# Editing an antibody Fv against a thioesterase domain-containing protein

The target was a thioesterase domain-containing protein from Actinomycetota.

Target sequence, possibly a single domain: MANAEQPSDPPAAKPDGAALARGWLESSPFVALLGIRLERMEPDRADLSMPFSDSLPTLGDIVHGGAISSLIDTAAATAAWSGAEVPERPRASTVGLTVDFLAPARRQGLAAHARVVRRGGTGLCFCQVSVAADDGTQVALALVTYQL

Starting heavy chain (HC) and light chain (LC), each numbered sequentially: VH: EVQLQESGPSLVKPSQTLSLTCSVTGDSVKDDAWSWIRKFPGNKLEYMGYITVDGNTYYHPSLKSRISITRDTSKNQYYLQLNSVTTEDTATYYCASQQKGVWGAGTTVTVSS VL: DIVLTQSPATLSVTPGDSVSLSCRASQSIYSNLHWYQQKSHESPRLLIKYADELESGIPSRFSGSGSGTDFTLSINSVETEDFGMYFCQQRLPFSSTFGGGTKLEIK

A model of the two together, with the target as the first chain:
Amino acid sequence: MANAEQPSDPPAAKPDGAALARGWLESSPFVALLGIRLERMEPDRADLSMPFSDSLPTLGDIVHGGAISSLIDTAAATAAWSGAEVPERPRASTVGLTVDFLAPARRQGLAAHARVVRRGGTGLCFCQVSVAADDGTQVALALVTYQL
Amino acid sequence: EVQLQESGPSLVKPSQTLSLTCSVTGDSVKDDAWSWIRKFPGNKLEYMGYITVDGNTYYHPSLKSRISITRDTSKNQYYLQLNSVTTEDTATYYCASQQKGVWGAGTTVTVSS
Amino acid sequence: DIVLTQSPATLSVTPGDSVSLSCRASQSIYSNLHWYQQKSHESPRLLIKYADELESGIPSRFSGSGSGTDFTLSINSVETEDFGMYFCQQRLPFSSTFGGGTKLEIK
């Protein structure tokens, strides 16, 4: 890995927000339980997936709204951290989550696209998340308020 | 009832950009996810990428630095751009609907000096 | 990447025979497996979606089964129009791959 010239690449993985988010996505039992995966992360943006599995439906083949909401929450948190520095004593939580379910997801994997639309001075992050099925159907749209 | 048709050049020189158009009838481009797939000599298929209902794009990792998929909902079309082509990009290119699994007839593109 | 291995590579049969084509995934894809037919000089045609759902307009002699890593396309009483290539495709979010194909040819 060659670096150090003009313009130089970013430094190695230290405890910045992106590194923190990647770490707990890889180690969280609940993320693993749902099969949620990080696909892409950029400052203020995160794309996550949740492949269909037999544990996700409410009844029959329809993915549970709670699983979709969990994907949304995880994606928003990831986007919020992706553009942040880790404070000395990191405390973070979802403050509010509003989801409009637009269509059912039957036997389909889901992709969540999260972005920070505004950062407040006190560490509040206002995120928008959209969820689409693997056939392109819009499944959900959400607004998430996340406190860093 | 959904029909897709690829159009564009059949011959492109190395290092140039390959640009293809997919024209859609019987459905609206804004209501589905639309993909590009190519078939190499020797019958190997490669899924190149797609554009979603909300306009997000996803690309095969080997192509990510060179590929762009865009759409024009007013013309009911979507597009492939592949930059810096080499002879290894010679293939038959297909557009396809993700929801309906319908493919276009394909267009053969040869990359040659 | 998820690798799909189709077998056999070529299957020679007489019309009227019943056949099974195999597709095996390198890791579990649950039921996210689709089957296509491609005849010479034609575009691929979707036959089966989500492992076992017959696409509208496809003859009932085609069926699919399997989940996880092992999938089968079955053709009951092959007709002369069925000869050609058969591909499986996995489609997970942000990912799709195809198998190498099985050629179904007349004996």

All structures and effects on binding here were judgments from a structure prediction model, not measurements.

## Variant 1

LC Arg91Lys changed a residue that grazed target Asp134, and LC Phe94Tyr changed a ring lying across target Glu39, Asp47, Leu48, Ser49, Ala111 and His113. The pair was predicted to weaken binding greatly, so the starting design remained the incumbent. No reliable pose emerged. Perhaps the strand surface had no room for a hydroxyl, or lysine could not stand in for arginine.

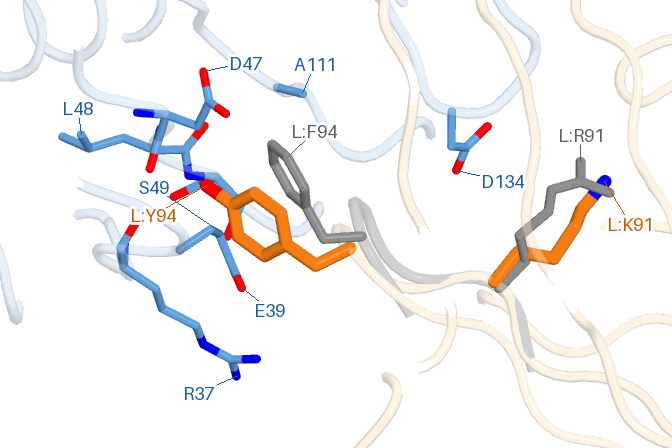
LC Phe94Tyr and Arg91Lys overlaid on the earlier pose near target Glu39, Ser49 and Asp134, with old side chains gray, new ones orange and target residues blue. Only one of the repeated predictions is pictured each time, with dashes for its possible hydrogen bonds; the text follows the consensus of the predictions, so the two can differ.

## Variant 2

LC Tyr30Ser removed a ring resting on target Phe52 and Ser53, while LC Ser31Asn enlarged a marginal neighbor of target Arg107. This was a far poorer predicted binder and could not be placed with confidence. Lost aromatic packing seemed the likelier cause, though the edits were not separated.

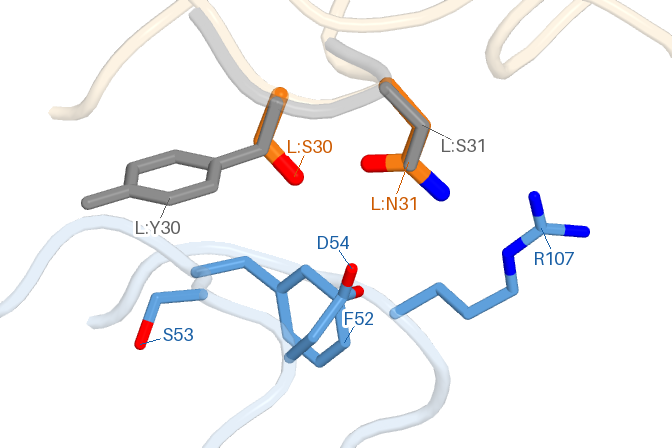
LC Tyr30Ser and Ser31Asn beside target Phe52, Ser53, Asp54 and Arg107.

## Variant 3

LC Asp52Glu lengthened a salt-bridge partner of target Arg107, and LC Phe94His replaced the ring covering the target strands around Ser49 and Ala111. The modelled interaction became much weaker, and the pose uncertain. Histidine may have been too polar, or the longer acid misaligned.

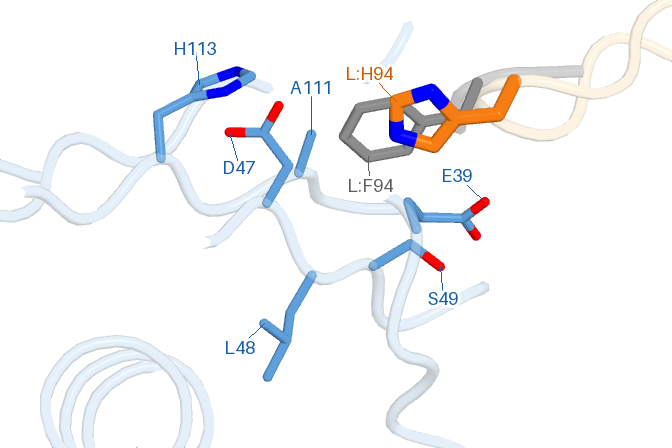
LC Phe94His overlaid on the earlier pose near target Glu39, Ser49, Ala111 and His113.

## Variant 4

LC Asn32Ser and LC Arg91Asn shortened side chains that brushed target Asp134, the former also skimming target Phe52 and Arg107. Together they were predicted to be very harmful. There was no dependable pose, and such faint original contacts did not explain the size of the loss.

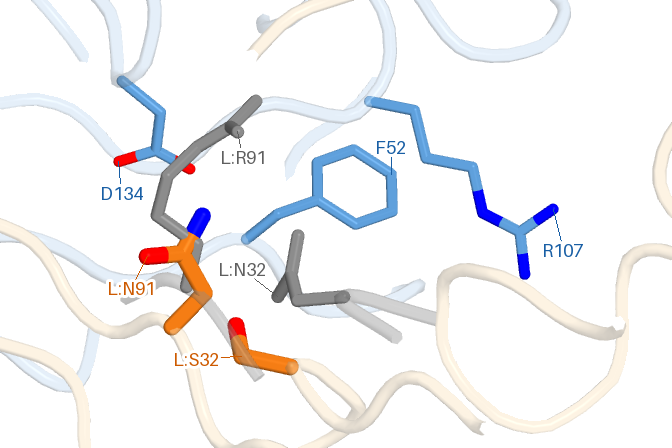
LC Asn32Ser and Arg91Asn with target Phe52, Arg107 and Asp134.

## Variant 5

LC Glu53Asp shortened the acid bridging target Arg106 and Arg107, and LC Arg91Ile removed the positive charge near target Asp134. The variant was predicted to bind far more weakly. Its placement was unresolved, but either edit could have spoiled the charge complementarity with these loops.

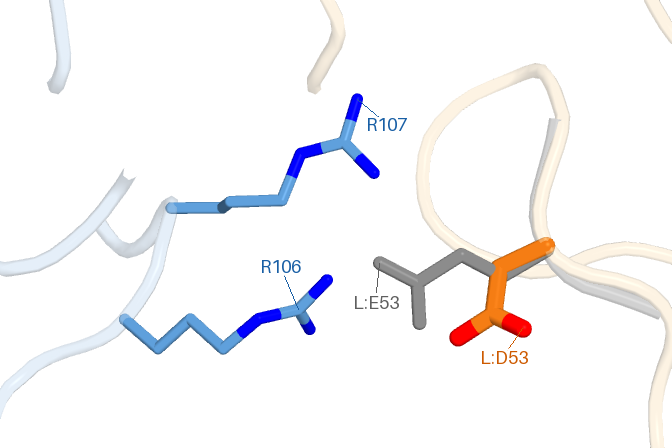
LC Glu53Asp overlaid on the earlier pose beside target Arg106 and Arg107.

## Variant 6

HC Val53Tyr enlarged a residue lying against target Gln138, and LC Leu92Gln made a slight contact with target Pro51 polar. This was a better predicted binder and became the incumbent, carrying both edits forward.

HC Tyr53 still lay against target Gln138, while LC Gln92 lightly met target Pro51, Phe52, Gly109 and Asp134. Target Asp134 also gained a hydrogen bond from LC Asn32 and packing from LC Pro93. The benefit may have come from closer seating of the LC loops, and could not be assigned to either edit.

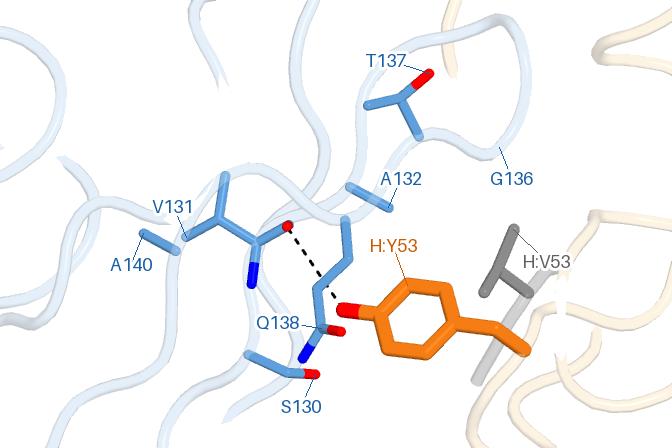
HC Val53Tyr among target Val131, Ala132, Gly136 and Gln138.

## Variant 7

HC Tyr53Phe took the hydroxyl off the ring at target Gln138, and HC Tyr58Val shrank a residue that no longer had a consistent target contact. The edits were predicted to be harmless but no real help, and the incumbent stayed.

HC Phe53 contacted target Gly136 and Gln138, and HC Val58 just reached target Ala111 and His113. A hydrogen bond to target Ser130 and some LC packing appeared, while hydrogen bonds to target Arg40, Asp134 and Asp135 were lost. Gains and losses apparently balanced, suggesting that neither tyrosine was indispensable.

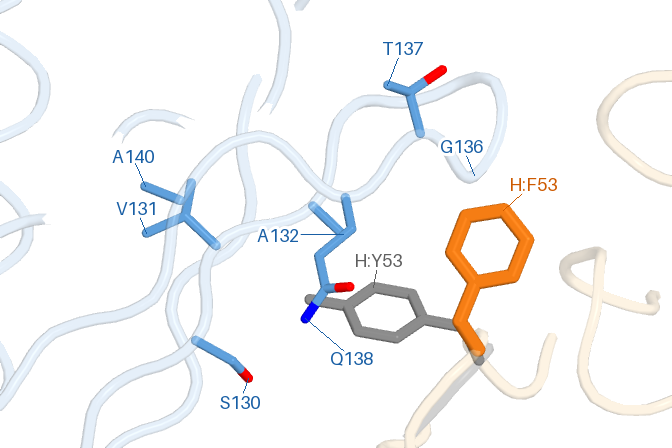
HC Tyr53Phe near target Ala132, Gly136 and Gln138.

## Variant 8

HC Thr57Glu altered a residue whose backbone hydrogen-bonded to target Arg40, and LC Tyr30Arg replaced the ring on target Phe52, Ser53 and Asp54. Predicted binding weakened sharply.

LC Arg30 formed a salt bridge with target Asp54 but left Ser53, and HC Glu57 hardly reached target Arg40. Target Asp134 lost its hydrogen bond from LC Tyr50 and its packing with LC Pro93. The new charge pair presumably could not repay those losses.

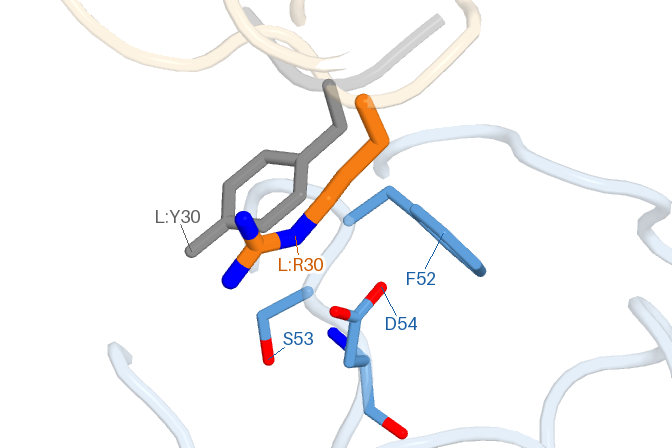
LC Tyr30Arg against target Phe52, Ser53 and Asp54.

## Variant 9

LC Tyr30Phe and LC Tyr50Phe each deleted a hydroxyl. The first tyrosine covered target Phe52 through Asp54; the second lay along target Arg107 and Gln108 and hydrogen-bonded to Gln108 and Asp134. The result was a much poorer predicted binder, without a trustworthy pose. Since both rings remained, at least one hydroxyl probably mattered, most plausibly that of LC Tyr50.

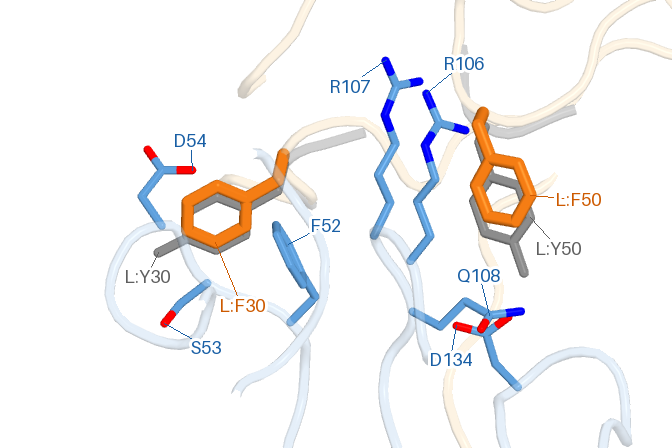
LC Tyr50Phe and Tyr30Phe overlaid on the earlier pose near target Phe52, Arg107, Gln108 and Asp134.

## Variant 10

LC Tyr30Lys and LC Tyr50Ser removed the rings from the target's Phe52 and Arg107 loops, respectively. The modelled interaction grew far weaker.

LC Lys30 retained packing only with target Ser53, and LC Ser50 kept just the backbone hydrogen bond to target Arg107. LC Ser31 gained a bond to that arginine, but LC Asn32 and Arg91 lost theirs to target Asp134. The tyrosines may therefore have supported neighboring contacts as well as their own.

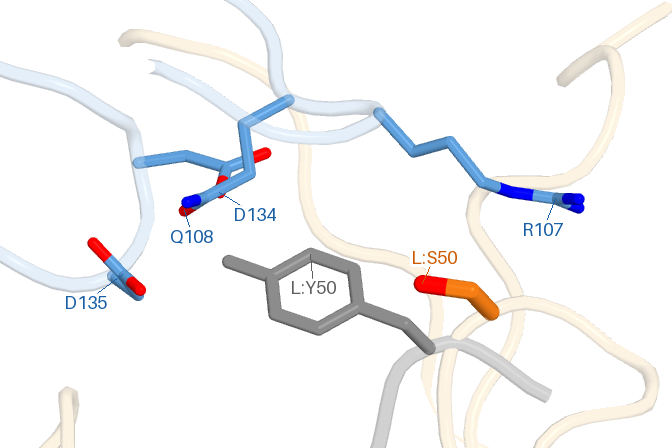
LC Tyr50Ser with target Arg107, Gln108, Asp134 and Asp135.

## Variant 11

HC Tyr53Ser removed the ring at target Gln138. LC Arg91Ile replaced a residue that now lay against target Asp134 and Asp135 and hydrogen-bonded to the Asp134 backbone. The combination was predicted to be strongly harmful.

HC Ser53 made only glancing contacts. LC Ile91 still met target Asp134, but without the hydrogen bond, and those from LC Asn32 and Tyr50 vanished too. Lost ring packing and the broken polar network could both have contributed.

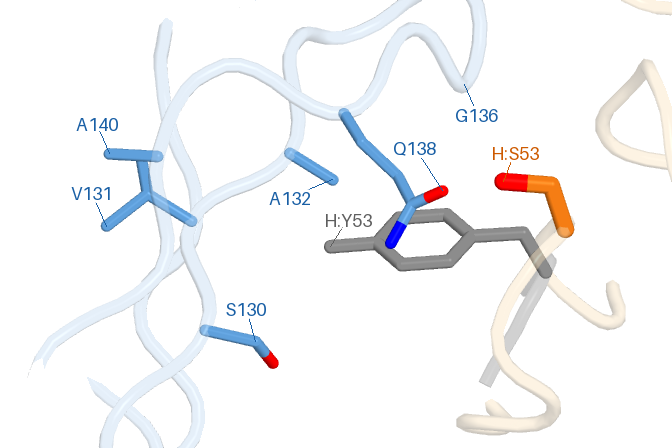
HC Tyr53Ser near target Ala132, Gly136 and Gln138.

## Variant 12

LC Asp52Leu removed an acid paired with target Arg107, and LC Pro93Ile replaced a proline nestled against target Ser49, Gly109, Leu110, Ala111 and Asp134. This variant was predicted to bind much more weakly. No convincing pose was found; the missing salt bridge or a less constrained loop might have been responsible.

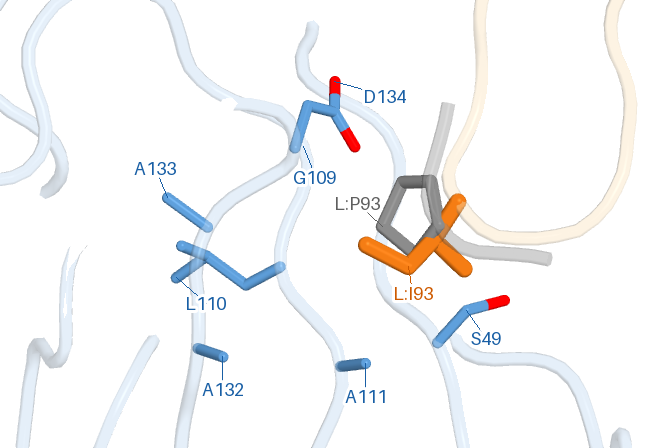
LC Pro93Ile among target Ser49, Gly109, Leu110, Ala111 and Asp134.

## Variant 13

LC Tyr30Leu put an aliphatic group where the ring had covered target Phe52 through Asp54, and LC Gln92Thr shortened a loose neighbor of target Pro51 and Phe52. They were predicted to weaken binding severely, and the pose was indeterminate. Leucine may have lacked the necessary flat face, or branched threonine may have disturbed its loop.

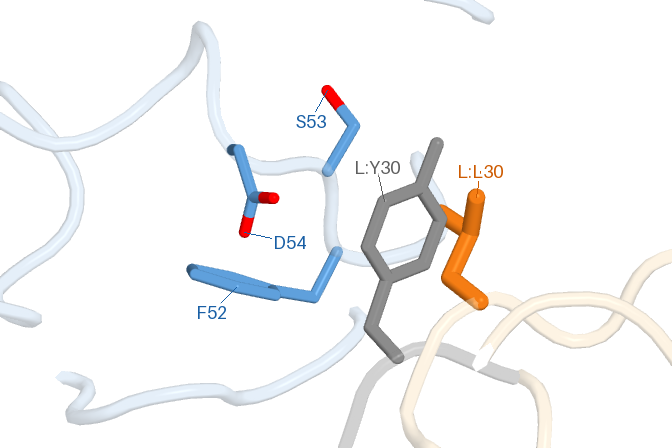
LC Tyr30Leu beside target Phe52, Ser53 and Asp54.

## Variant 14

LC Tyr30Trp enlarged the ring on the target's Phe52 loop, and LC Pro93Ile again replaced the proline by target Ser49 and Gly109. The modelled interaction was much weaker than the incumbent's.

LC Trp30 kept the same partners, while LC Ile93 exchanged target Ser49 for Ala133. These small shifts did not explain the loss, though proline's backbone constraint may have mattered.

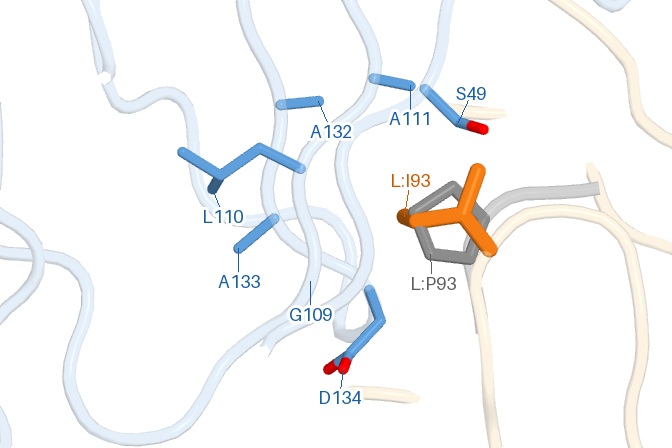
LC Pro93Ile with target Ser49, Gly109, Ala133 and Asp134.

## Variant 15

HC Asn56Phe replaced an amide that hydrogen-bonded to target Arg45 and touched His113. LC Asn32Gln lengthened one bonded to target Asp134. The pair was predicted to strengthen binding, and both edits entered the incumbent.

HC Phe56 spread over target Arg40, Asp47 and His113. LC Gln32 reached target Phe52 and hydrogen-bonded to the Arg107 backbone, while LC Gln92 settled onto target Pro51 and Phe52, bonding to the latter's backbone. Arginine and histidine offer flat surfaces to a ring, and glutamine reaches farther than asparagine. Those gains seemingly outweighed contacts lost by LC Tyr50 and Pro93, including the tyrosine's bond to target Asp134.

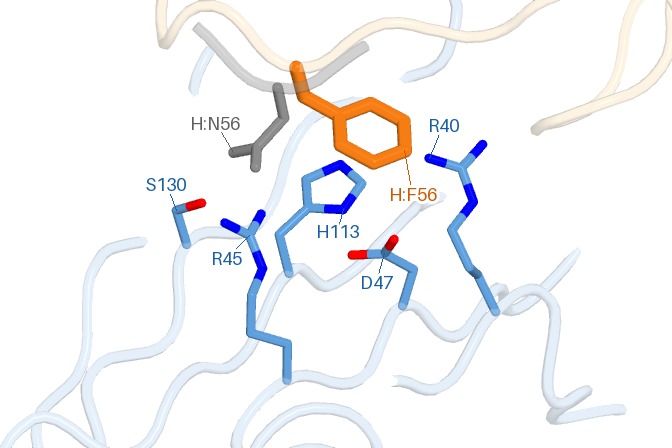
HC Asn56Phe among target Arg40, Arg45, Asp47 and His113.

## Variant 16

HC Asp32Tyr replaced an acid at the edge of target Asp135 and Gly136, and HC Thr52Asp changed a residue with no stable target contact. The variant was predicted to bind more tightly and became the incumbent.

HC Tyr32 and Tyr53 now lay on target Gly136, and HC Asp52 grazed target His113 and Ala132. The backbone hydrogen bond with target Asp135 passed from HC Gln99 to HC Ala33, and LC Tyr50 lost its bond to target Gln108. Covering a glycine with rings and removing an acid near target Asp135 were plausible benefits, though neither edit was tested alone.

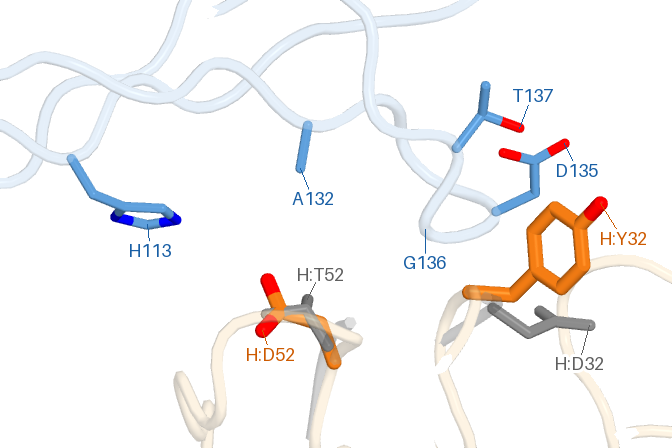
HC Asp32Tyr and Thr52Asp near target His113, Ala132, Asp135 and Gly136.

## The final design and what the predictions favored

Variant 16 was the best overall and a far better predicted binder than the start. It carried HC Asp32Tyr, Thr52Asp, Val53Tyr and Asn56Phe, with LC Asn32Gln and Leu92Gln.

Final sequences: VH: EVQLQESGPSLVKPSQTLSLTCSVTGDSVKDYAWSWIRKFPGNKLEYMGYIDYDGFTYYHPSLKSRISITRDTSKNQYYLQLNSVTTEDTATYYCASQQKGVWGAGTTVTVSS VL: DIVLTQSPATLSVTPGDSVSLSCRASQSIYSQLHWYQQKSHESPRLLIKYADELESGIPSRFSGSGSGTDFTLSINSVETEDFGMYFCQQRQPFSSTFGGGTKLEIK

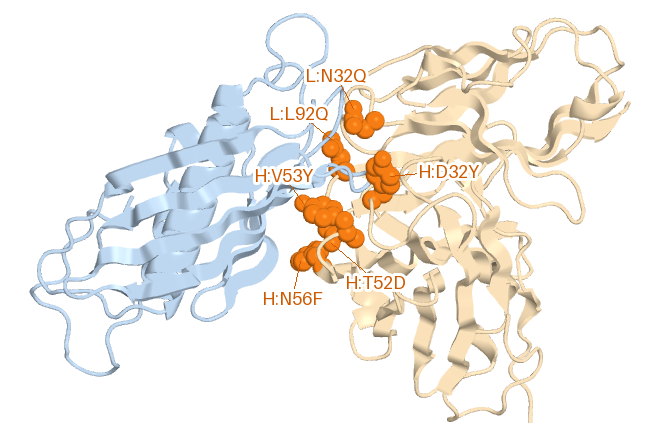
The final complex, with the target pale blue, the binder pale orange and side chains differing from the start as orange spheres.

Edits always came in pairs, so preferences at single positions remained inferences. On the HC, the predictions favored aromatic rings: positions 32 and 53 over the target's Gly136 loop, and 56 across target Arg40, Asp47 and His113.

On the LC, they favored keeping Tyr30 on target Phe52, Tyr50 on target Arg107, Arg91 by target Asp134, and Pro93 and Phe94 around target Ser49. LC Asp52 and Glu53 supplied the acids for the target's Arg106 and Arg107 patch, while glutamines at LC 32 and 92 reached the target backbone.

The changes to avoid, by these predictions, were replacing those LC rings or the proline, resizing or neutralizing those charged residues, and shrinking HC 53 to serine. Even pairs of conservative edits on the LC were predicted to be very harmful.